# Editing a nanobody against a Myroides GLPGLI family protein

The surface this nanobody covers on its target, a GLPGLI family protein from Myroides, consists mostly of β-strands. Aromatic and aliphatic side chains lie there alongside charged ones, and neighbouring loops complete the site.

Target sequence: MSKKIITLFISLFCLLSFAQKNPEGKMTVFEITYKNGKAAEKQKLMQKAILLYEPSEDYYYIDGSREDGLKTGLPLFYQKTVKGKKYYSHNDIAFTKISETAKLIIFKSEQLKNNDEQEYIEIRLEITKTKGENKSW

Starting binder sequence: ELQLVESGGGLVQAGGSLTVSCAASGFTFYNSFSHWSRQAPGKERELVATIFQYGETRYADTVKGRFTISRDNAKNTLYLQMNSLKPEDTAMYYCARLSYDDDPRFYWGQGTQVTVSG

Co-folded model of the target and the binder:
């Protein structure tokens, strides 16, 4: 595929991706480690987050705040395309976006090299619960 | 109107040094995620240097050890110091900055040309 065709396709794909629904409202960001099919660790990374996409350099950026309120961010830079799926690097781990709805965005890692266990990571952006959604009171 | 304006480009001899700047007007980019990219004729645009909100930096392998990204919040300006320049560094250099408000967006400048001769 020529560079001009690839550039046009990437630009059109970015426009189509940009036209996809953005999540309604701010999100909470979790990192979940799965081992042998079970969630083994879950860590809240940010709150009040939104997902941004920068098409010129082909990266995602999650913009949000830490628990203490300080602004923070998490970039996922384009790394490679394998069998038509784009992978984006964060902390030297390759992720692909497997879900994007109005309420949930999921980046799933490749299978991590772990001689003893099957392991992968999800970065999940979930709509932040409002105070009134907590039925405990 | 918000604008990012790159400056400092020009013609420089191989082995020389140059600093390009990206000044913002109309909006403040305090500790914002920002980067420099470049595009040479006939080549794809490439990310050159990134500075994160906490000050961490990342560089393309082709420029590590030679280029330094920095920012000055008081001057609302992003910098790229380029040392040991090579003819391969000839390109249009672009800055991008993430806005520092409740509706964050990426803003781009129009670019500044750097030409390395000889």
């Amino acid at each position: 595929m020529s560079k001009k065709i690839i550039t046009l396709f990437i630009s059109l794909f970015c426009l189509l991706s940009f036209a996809q629904k953005n999540p309604e409202g701010k999100m909470t960001v979790f990192e979940i480690t799965y081992k042998n099919g079970k969630a083994a660790e879950k860590q809240k990374l940010m709150q009040k987050a939104i997902l941004l996409y920068e098409p010129s350099e082909d990266y995602y950026y999650i913009d949000g705040s830490r628990e203490d309120g300080l602004k923070t961010g998490l970039p996922l830079f384009y790394q490679k395309t394998v069998k038509g799926k784009k992978y984006y690097s964060h902390n030297d781990i390759a992720f692909t976006k497997i879900s994007e709805t109005a309420k949930l965005i999921i980046f799933k890692s490749e299978q991590l090299k772990n001689n003893d266990e099957q392991e992968y990571i999800e970065i999940r952006l979930e709509i932040t619960k409002t105070k009134g959604e907590n039925k405990s009171w | 109107e918000l604008q990012l304006v790159e400056s400092g480009g020009g013609l420089v001899q191989a082995g020389g040094s140059l600093t390009v700047s990206c000044a913002a007007s109309g909006f403040t980019f305090y500790n914002s995620f920002s980067h420099w990219s470049r595009q040479a004729p006939g080549k794809e645009r490439e990310l050159v240097a990134t500075i994160f909100q906490y000050g961490e930096t990342r560089y393309a392998d082709t420029v590590k050890g030679r280029f330094t990204i920095s920012r000055d919040n008081a001057k609302n300006t992003l910098y790229l110091q380029m040392n040991s320049l090579k003819p391969e560094d000839t390109a249009m250099y672009y800055c991008a900055r993430l806005s520092y408000d409740d509706d964050p967006r990426f803003y781009w400048g129009q670019g500044t040309q750097v030409t390395v001769s000889g």

All structures and outcomes here are computed estimates, not measurements. Residues are numbered sequentially along each chain, without an antibody numbering scheme.

In the starting design, binder Phe33 and Phe106 rest against target Tyr59 and Tyr61. The binder's second complementarity-determining region (CDR2) reaches from target Lys71 to Phe77, while its framework meets the acidic Glu54 and Glu57. Each round modifies the current lead, the best design so far.

## Round 1: Leu98Tyr

With Leu98Tyr, the binder is predicted to hold the target far more loosely. Leu98, in CDR3, lies against target Tyr61, whereas the variant cannot be placed reliably. A rigid, bulkier ring may not fit the space that leucine occupies, and Leu98 stays.

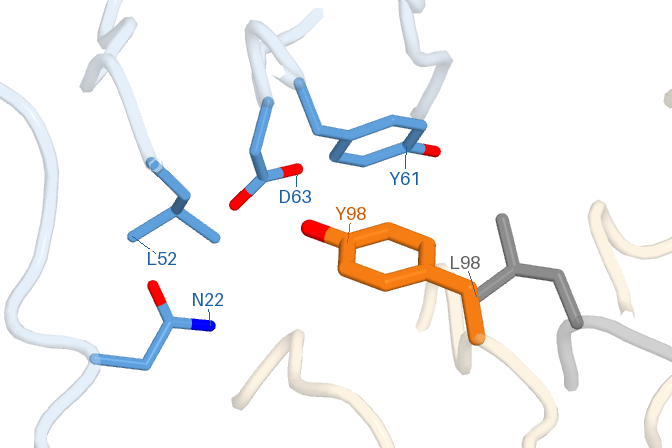
Leu98Tyr, with the old side chain gray, the new one orange, and target Asn22, Leu52, Tyr61 and Asp63 blue. Each close-up shows one of several predicted models, with close polar atoms joined by dashes; only those that persist from model to model count as bonds in the text.

## Round 2: Phe33Leu

Once Phe33Leu is introduced, modelled binding becomes much weaker. Phe33, in CDR1, touches target Tyr59 and Tyr61, but no dependable complex emerges with leucine. Hydrophobicity alone seems insufficient against these tyrosines, so phenylalanine remains.

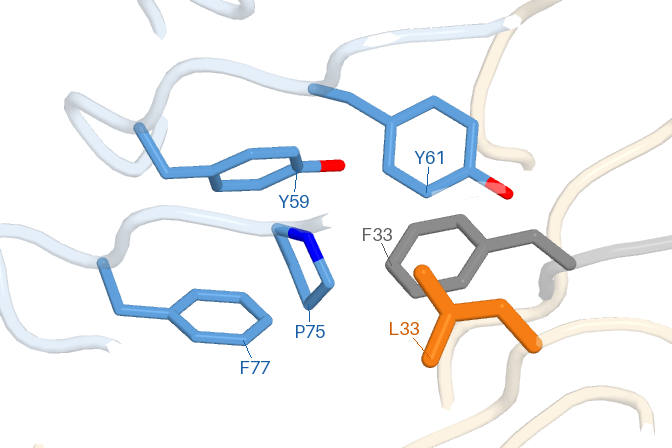
Phe33Leu beside target Tyr59, Tyr61, Pro75 and Phe77.

## Round 3: Phe33Pro + Arg58Phe

The computed verdict on Phe33Pro + Arg58Phe is strongly detrimental. The pair replaces both the ring against the target's tyrosines and the CDR2 arginine against target Phe77, leaving the binder's position uncertain. Losing Phe33 is a plausible cause, although this round cannot separate the edits. The pair is discarded.

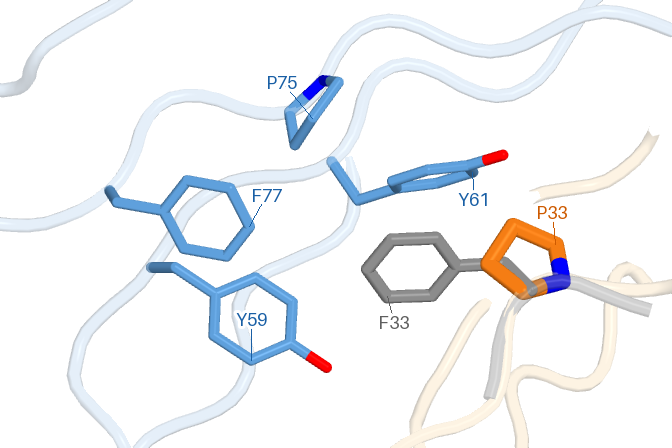
Phe33Pro near target Tyr59, Tyr61 and Phe77, with the variant laid onto the earlier design's pose.

## Round 4: Phe52Trp + Gln53Tyr

If the binder receives Phe52Trp + Gln53Tyr, it is expected to bind far more strongly. In CDR2, Trp52 retains phenylalanine's contacts with target Pro75 and Phe77. Tyr53 still lies against target Lys71 and Thr72, but exchanges glutamine's hydrogen bonds, to Tyr61 and the backbone of Thr72 and Gly73, for one to Asp63.

The binder also shifts: its Asp102 gains a backbone hydrogen bond with target Lys26, while its Trp108 loses a hydrogen bond to target Glu54. Broader rings and a hydroxyl paired with a carboxylate may explain the gain, but neither edit can claim it alone. Both enter the current lead.

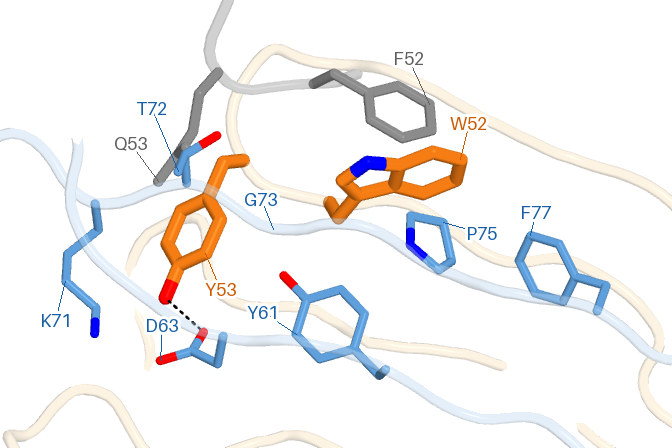
Phe52Trp + Gln53Tyr among target Asp63, Lys71, Thr72, Pro75 and Phe77.

## Round 5: Tyr54Asn + Ser99Asp

The predicted consequence of Tyr54Asn + Ser99Asp is greatly weakened binding. Binder Tyr54 hydrogen-bonds to the backbone of target Lys71, while Ser99 in CDR3 has no consistent partner. The variant has no trustworthy placement. Asparagine may be too short to keep the bond, or the added charge may disturb CDR3; neither edit is kept.

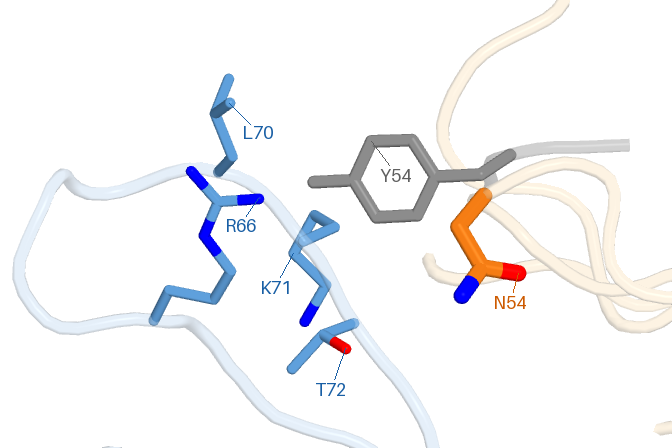
Tyr54Asn beside target Arg66, Leu70, Lys71 and Thr72.

## Round 6: Phe33Val + Tyr53Gln

Modelled binding by Phe33Val + Tyr53Gln trails far behind that of the current lead, which stands. The edits remove the ring that now touches target Tyr59, Tyr61 and Phe77, along with the hydroxyl bonded to target Asp63. No convincing complex results, and either loss could be responsible.

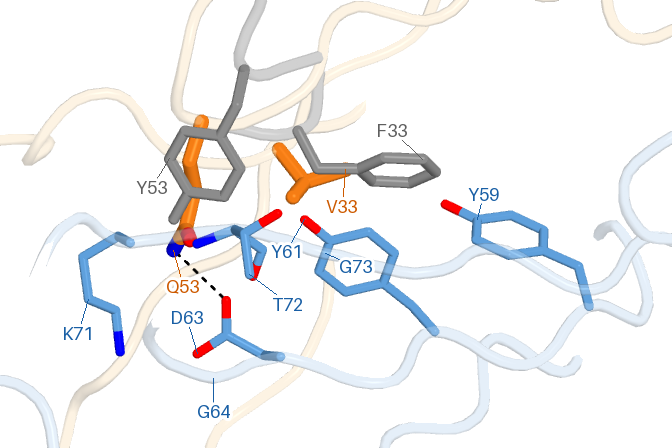
Phe33Val + Tyr53Gln with target Tyr59, Tyr61, Asp63, Lys71 and Thr72.

## Round 7: Tyr100Phe

With Tyr100Phe, the predicted grip on the target is much looser. Tyr100 in CDR3 leans on target Lys71; phenylalanine finds no lasting contact, and the binder moves. Only a hydroxyl is removed, and it has no identified hydrogen bond to the target, so the contacts do not fully explain the loss. Tyr100 is retained.

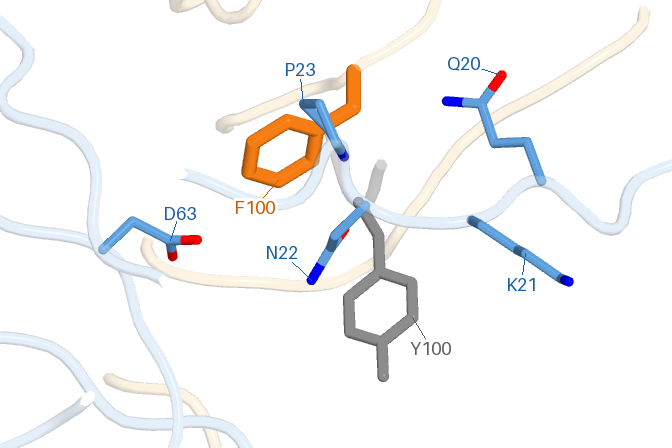
Tyr100Phe near target Gln20, Lys21, Asn22, Pro23 and Asp63, with the old binder laid onto the new pose.

## Round 8: Phe33Pro

Once Phe33Pro is made alone, the binder is expected to attach far more loosely. Proline reaches target Tyr61 but loses Tyr59 and Phe77. The binder shifts, and its CDR3 gives up contacts with target Lys26 and Lys71. Reduced packing and proline's constrained backbone may both contribute, and the edit is dropped.

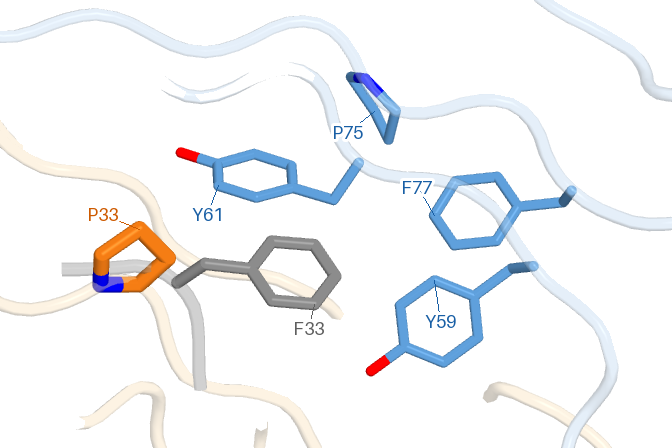
Phe33Pro facing target Tyr59, Tyr61, Pro75 and Phe77.

## Round 9: His35Met

For His35Met, the computed verdict is highly detrimental. His35 in CDR1 both presses against target Tyr59 and hydrogen-bonds to it, whereas the variant's position is unresolved. Flexible, nonpolar methionine probably cannot replace a compact polar ring here, so histidine stays.

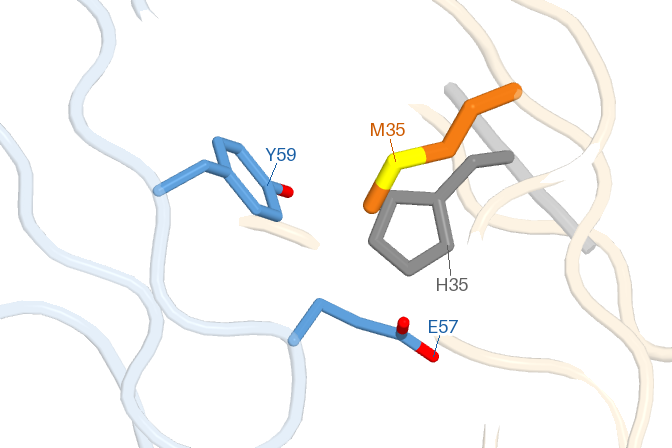
His35Met beside target Glu57 and Tyr59.

## Round 10: Arg58Gln + Phe106Val

If edited by Arg58Gln + Phe106Val, the binder is predicted to bind much less strongly. Gln58 preserves contact with target Phe77. In CDR3, however, Phe106 sits against target Leu52 and Tyr59, while valine only grazes Glu54 and Tyr59. The binder shifts and loses its bond with target Lys26. The smaller side chain at 106 is the likelier cause, though untested alone, and both edits are set aside.

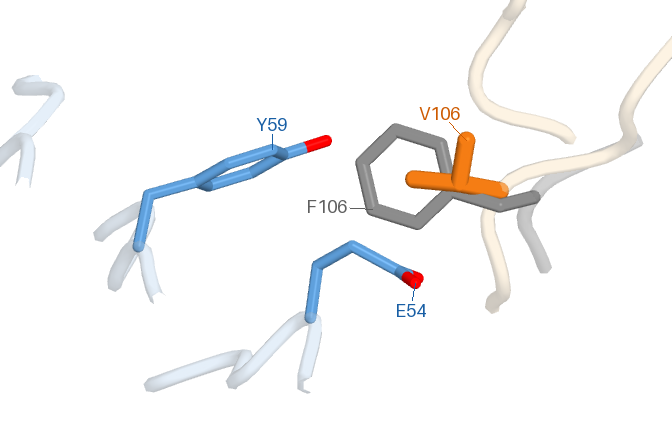
Phe106Val near target Glu54 and Tyr59, with the old binder laid onto the new pose.

## Round 11: Thr50Gln + Tyr53Phe

The modelled consequence of Thr50Gln + Tyr53Phe is sharply weakened binding. In CDR2, Gln50 touches target Phe77 as threonine does. Phe53 keeps target Lys71 but loses Thr72 and the hydrogen bond to Asp63, while binder Trp52 and Arg58 lose contact with target Phe77. This suggests a role for the Tyr53 hydroxyl, although the longer Gln50 could also crowd its neighbours. The current lead is unchanged.

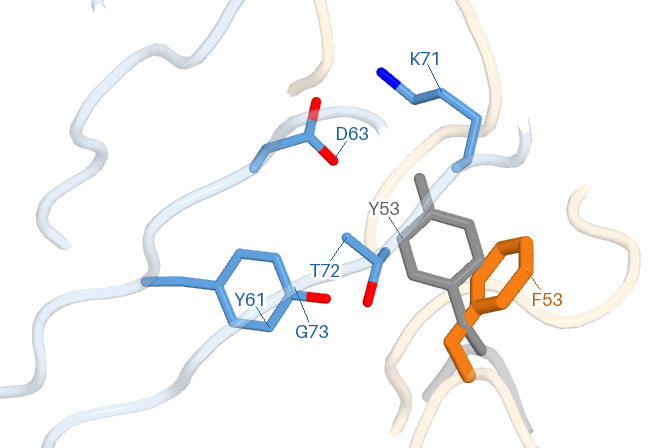
Tyr53Phe among target Tyr61, Asp63, Lys71, Thr72 and Gly73.

## Round 12: Arg58Phe

Predicted binding by Arg58Phe surpasses that of the current lead. Both side chains meet target Phe77, but an aromatic ring plausibly suits this nonpolar partner better. Elsewhere, binder Arg45 gains a salt bridge with target Glu57, binder His35 settles against that same glutamate, and binder Trp52 reaches target Gly73.

Phe58 is carried forward. Together with round 8, this points to proline as the problem in round 3, although that round uses an earlier design.

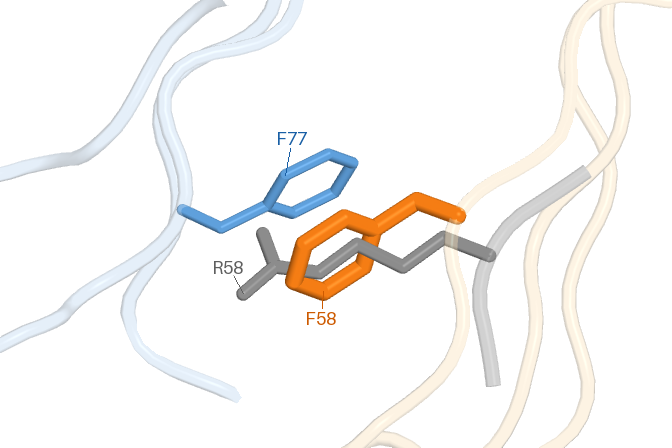
Arg58Phe beside target Phe77.

## Round 13: Phe33Met + Phe106Met

With Phe33Met + Phe106Met, computed binding is far looser. Both original rings touch target Tyr59, with binder Phe33 also covering Tyr61 and Phe77, and binder Phe106 covering Leu52. The variant cannot be positioned with confidence. Flexible chains may be poor substitutes for flat rings at one or both sites, and the phenylalanines remain.

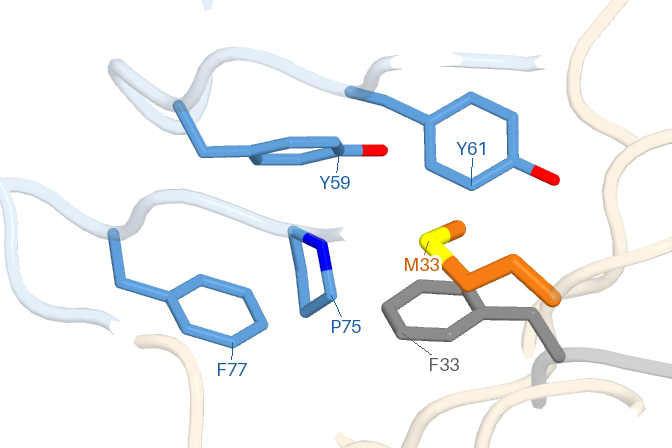
Phe33Met with target Tyr59, Tyr61, Pro75 and Phe77.

## Round 14: Tyr53Arg + Phe106Ile

Once Tyr53Arg + Phe106Ile is introduced, expected affinity falls steeply. The pair removes the tyrosine bonded to target Asp63 and the ring against target Leu52 and Tyr59, and yields no reliable arrangement. Arginine could in principle pair with Asp63, but target Lys71 might repel it, and isoleucine may fit poorly. Neither edit is adopted.

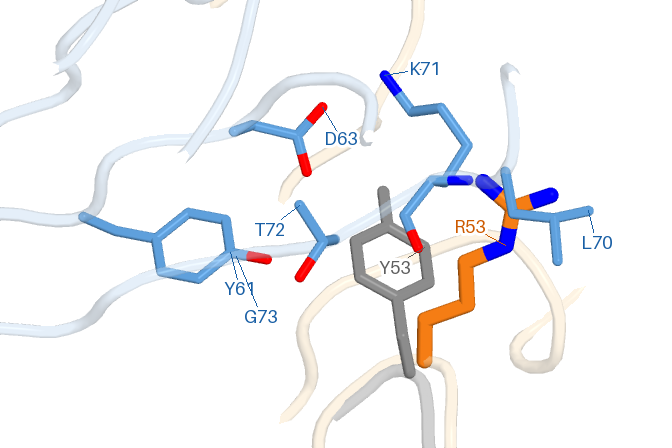
Tyr53Arg near target Asp63, Lys71 and Thr72, with the variant laid onto the earlier design's pose.

## Round 15: Phe58Leu + Pro104Arg

The predicted verdict on Phe58Leu + Pro104Arg is severely detrimental. Leu58 still meets target Phe77. In CDR3, Arg104 trades proline's contact with target Ile50 for a salt bridge to Asp63, close to the target's positive Lys71. The binder shifts, and its Arg45 loses the salt bridge to target Glu57. Repulsion, a looser loop or the missing ring at 58 may outweigh the new pairing, and the variant is rejected.

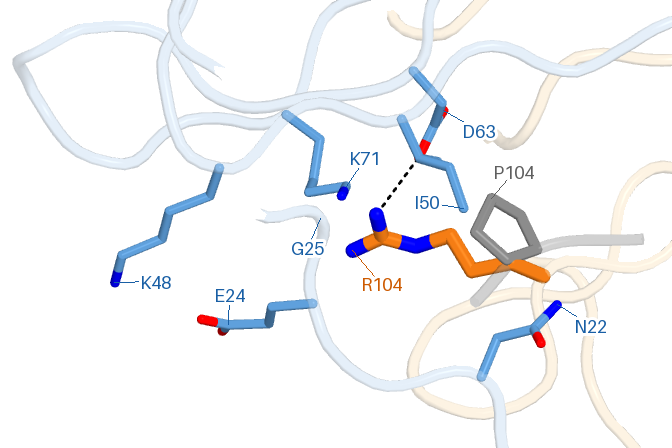
Pro104Arg near target Ile50, Asp63 and Lys71, with the old binder laid onto the new pose.

## The final design: Phe52Trp + Gln53Tyr + Arg58Phe

The best design combines the edits of rounds 4 and 12. It has a confidently modelled interface and is predicted to bind far more strongly than the starting binder.

Final binder sequence: ELQLVESGGGLVQAGGSLTVSCAASGFTFYNSFSHWSRQAPGKERELVATIWYYGETFYADTVKGRFTISRDNAKNTLYLQMNSLKPEDTAMYYCARLSYDDDPRFYWGQGTQVTVSG

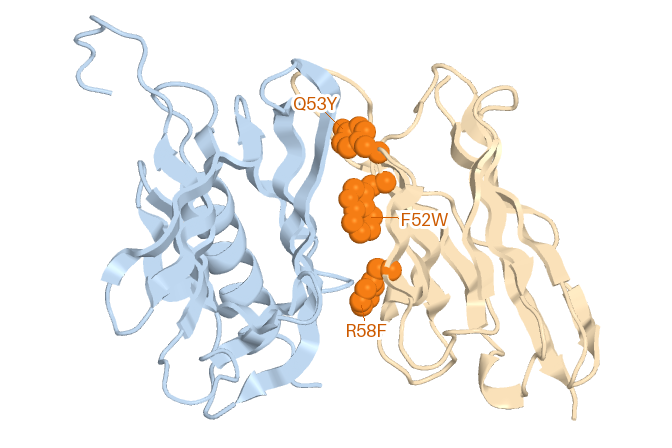
The whole final complex, with the target pale blue, the binder pale orange, and the side chains from Phe52Trp + Gln53Tyr + Arg58Phe as orange spheres.

## What this target wants from a binder

The predictions favor aromatic cover for the target's strands: binder Phe33 against Tyr59, Tyr61 and Phe77, binder Phe106 against Leu52 and Tyr59, binder Trp52 over Gly73 and Pro75, and binder Phe58 against Phe77. Single edits support the choices at 33 and 58, while the evidence at 52 and 106 comes only from pairs.

Where the target offers hydrogen-bonding partners, the predictions favor polar rings. Binder His35 bonds to target Tyr59, and binder Tyr53 and Tyr54, both tested only in pairs, bond to target Asp63 and the Lys71 backbone respectively. In CDR3, leucine is preferred to tyrosine at 98, and tyrosine to phenylalanine at 100. The binder's unedited Ser37 and Arg45 supply polar partners for target Glu57.

The predictions argue against replacing the interface rings with smaller or more flexible side chains, or stripping their polar groups. They also suggest caution with positive charge near target Asp63, since the target's own Lys71 lies close by.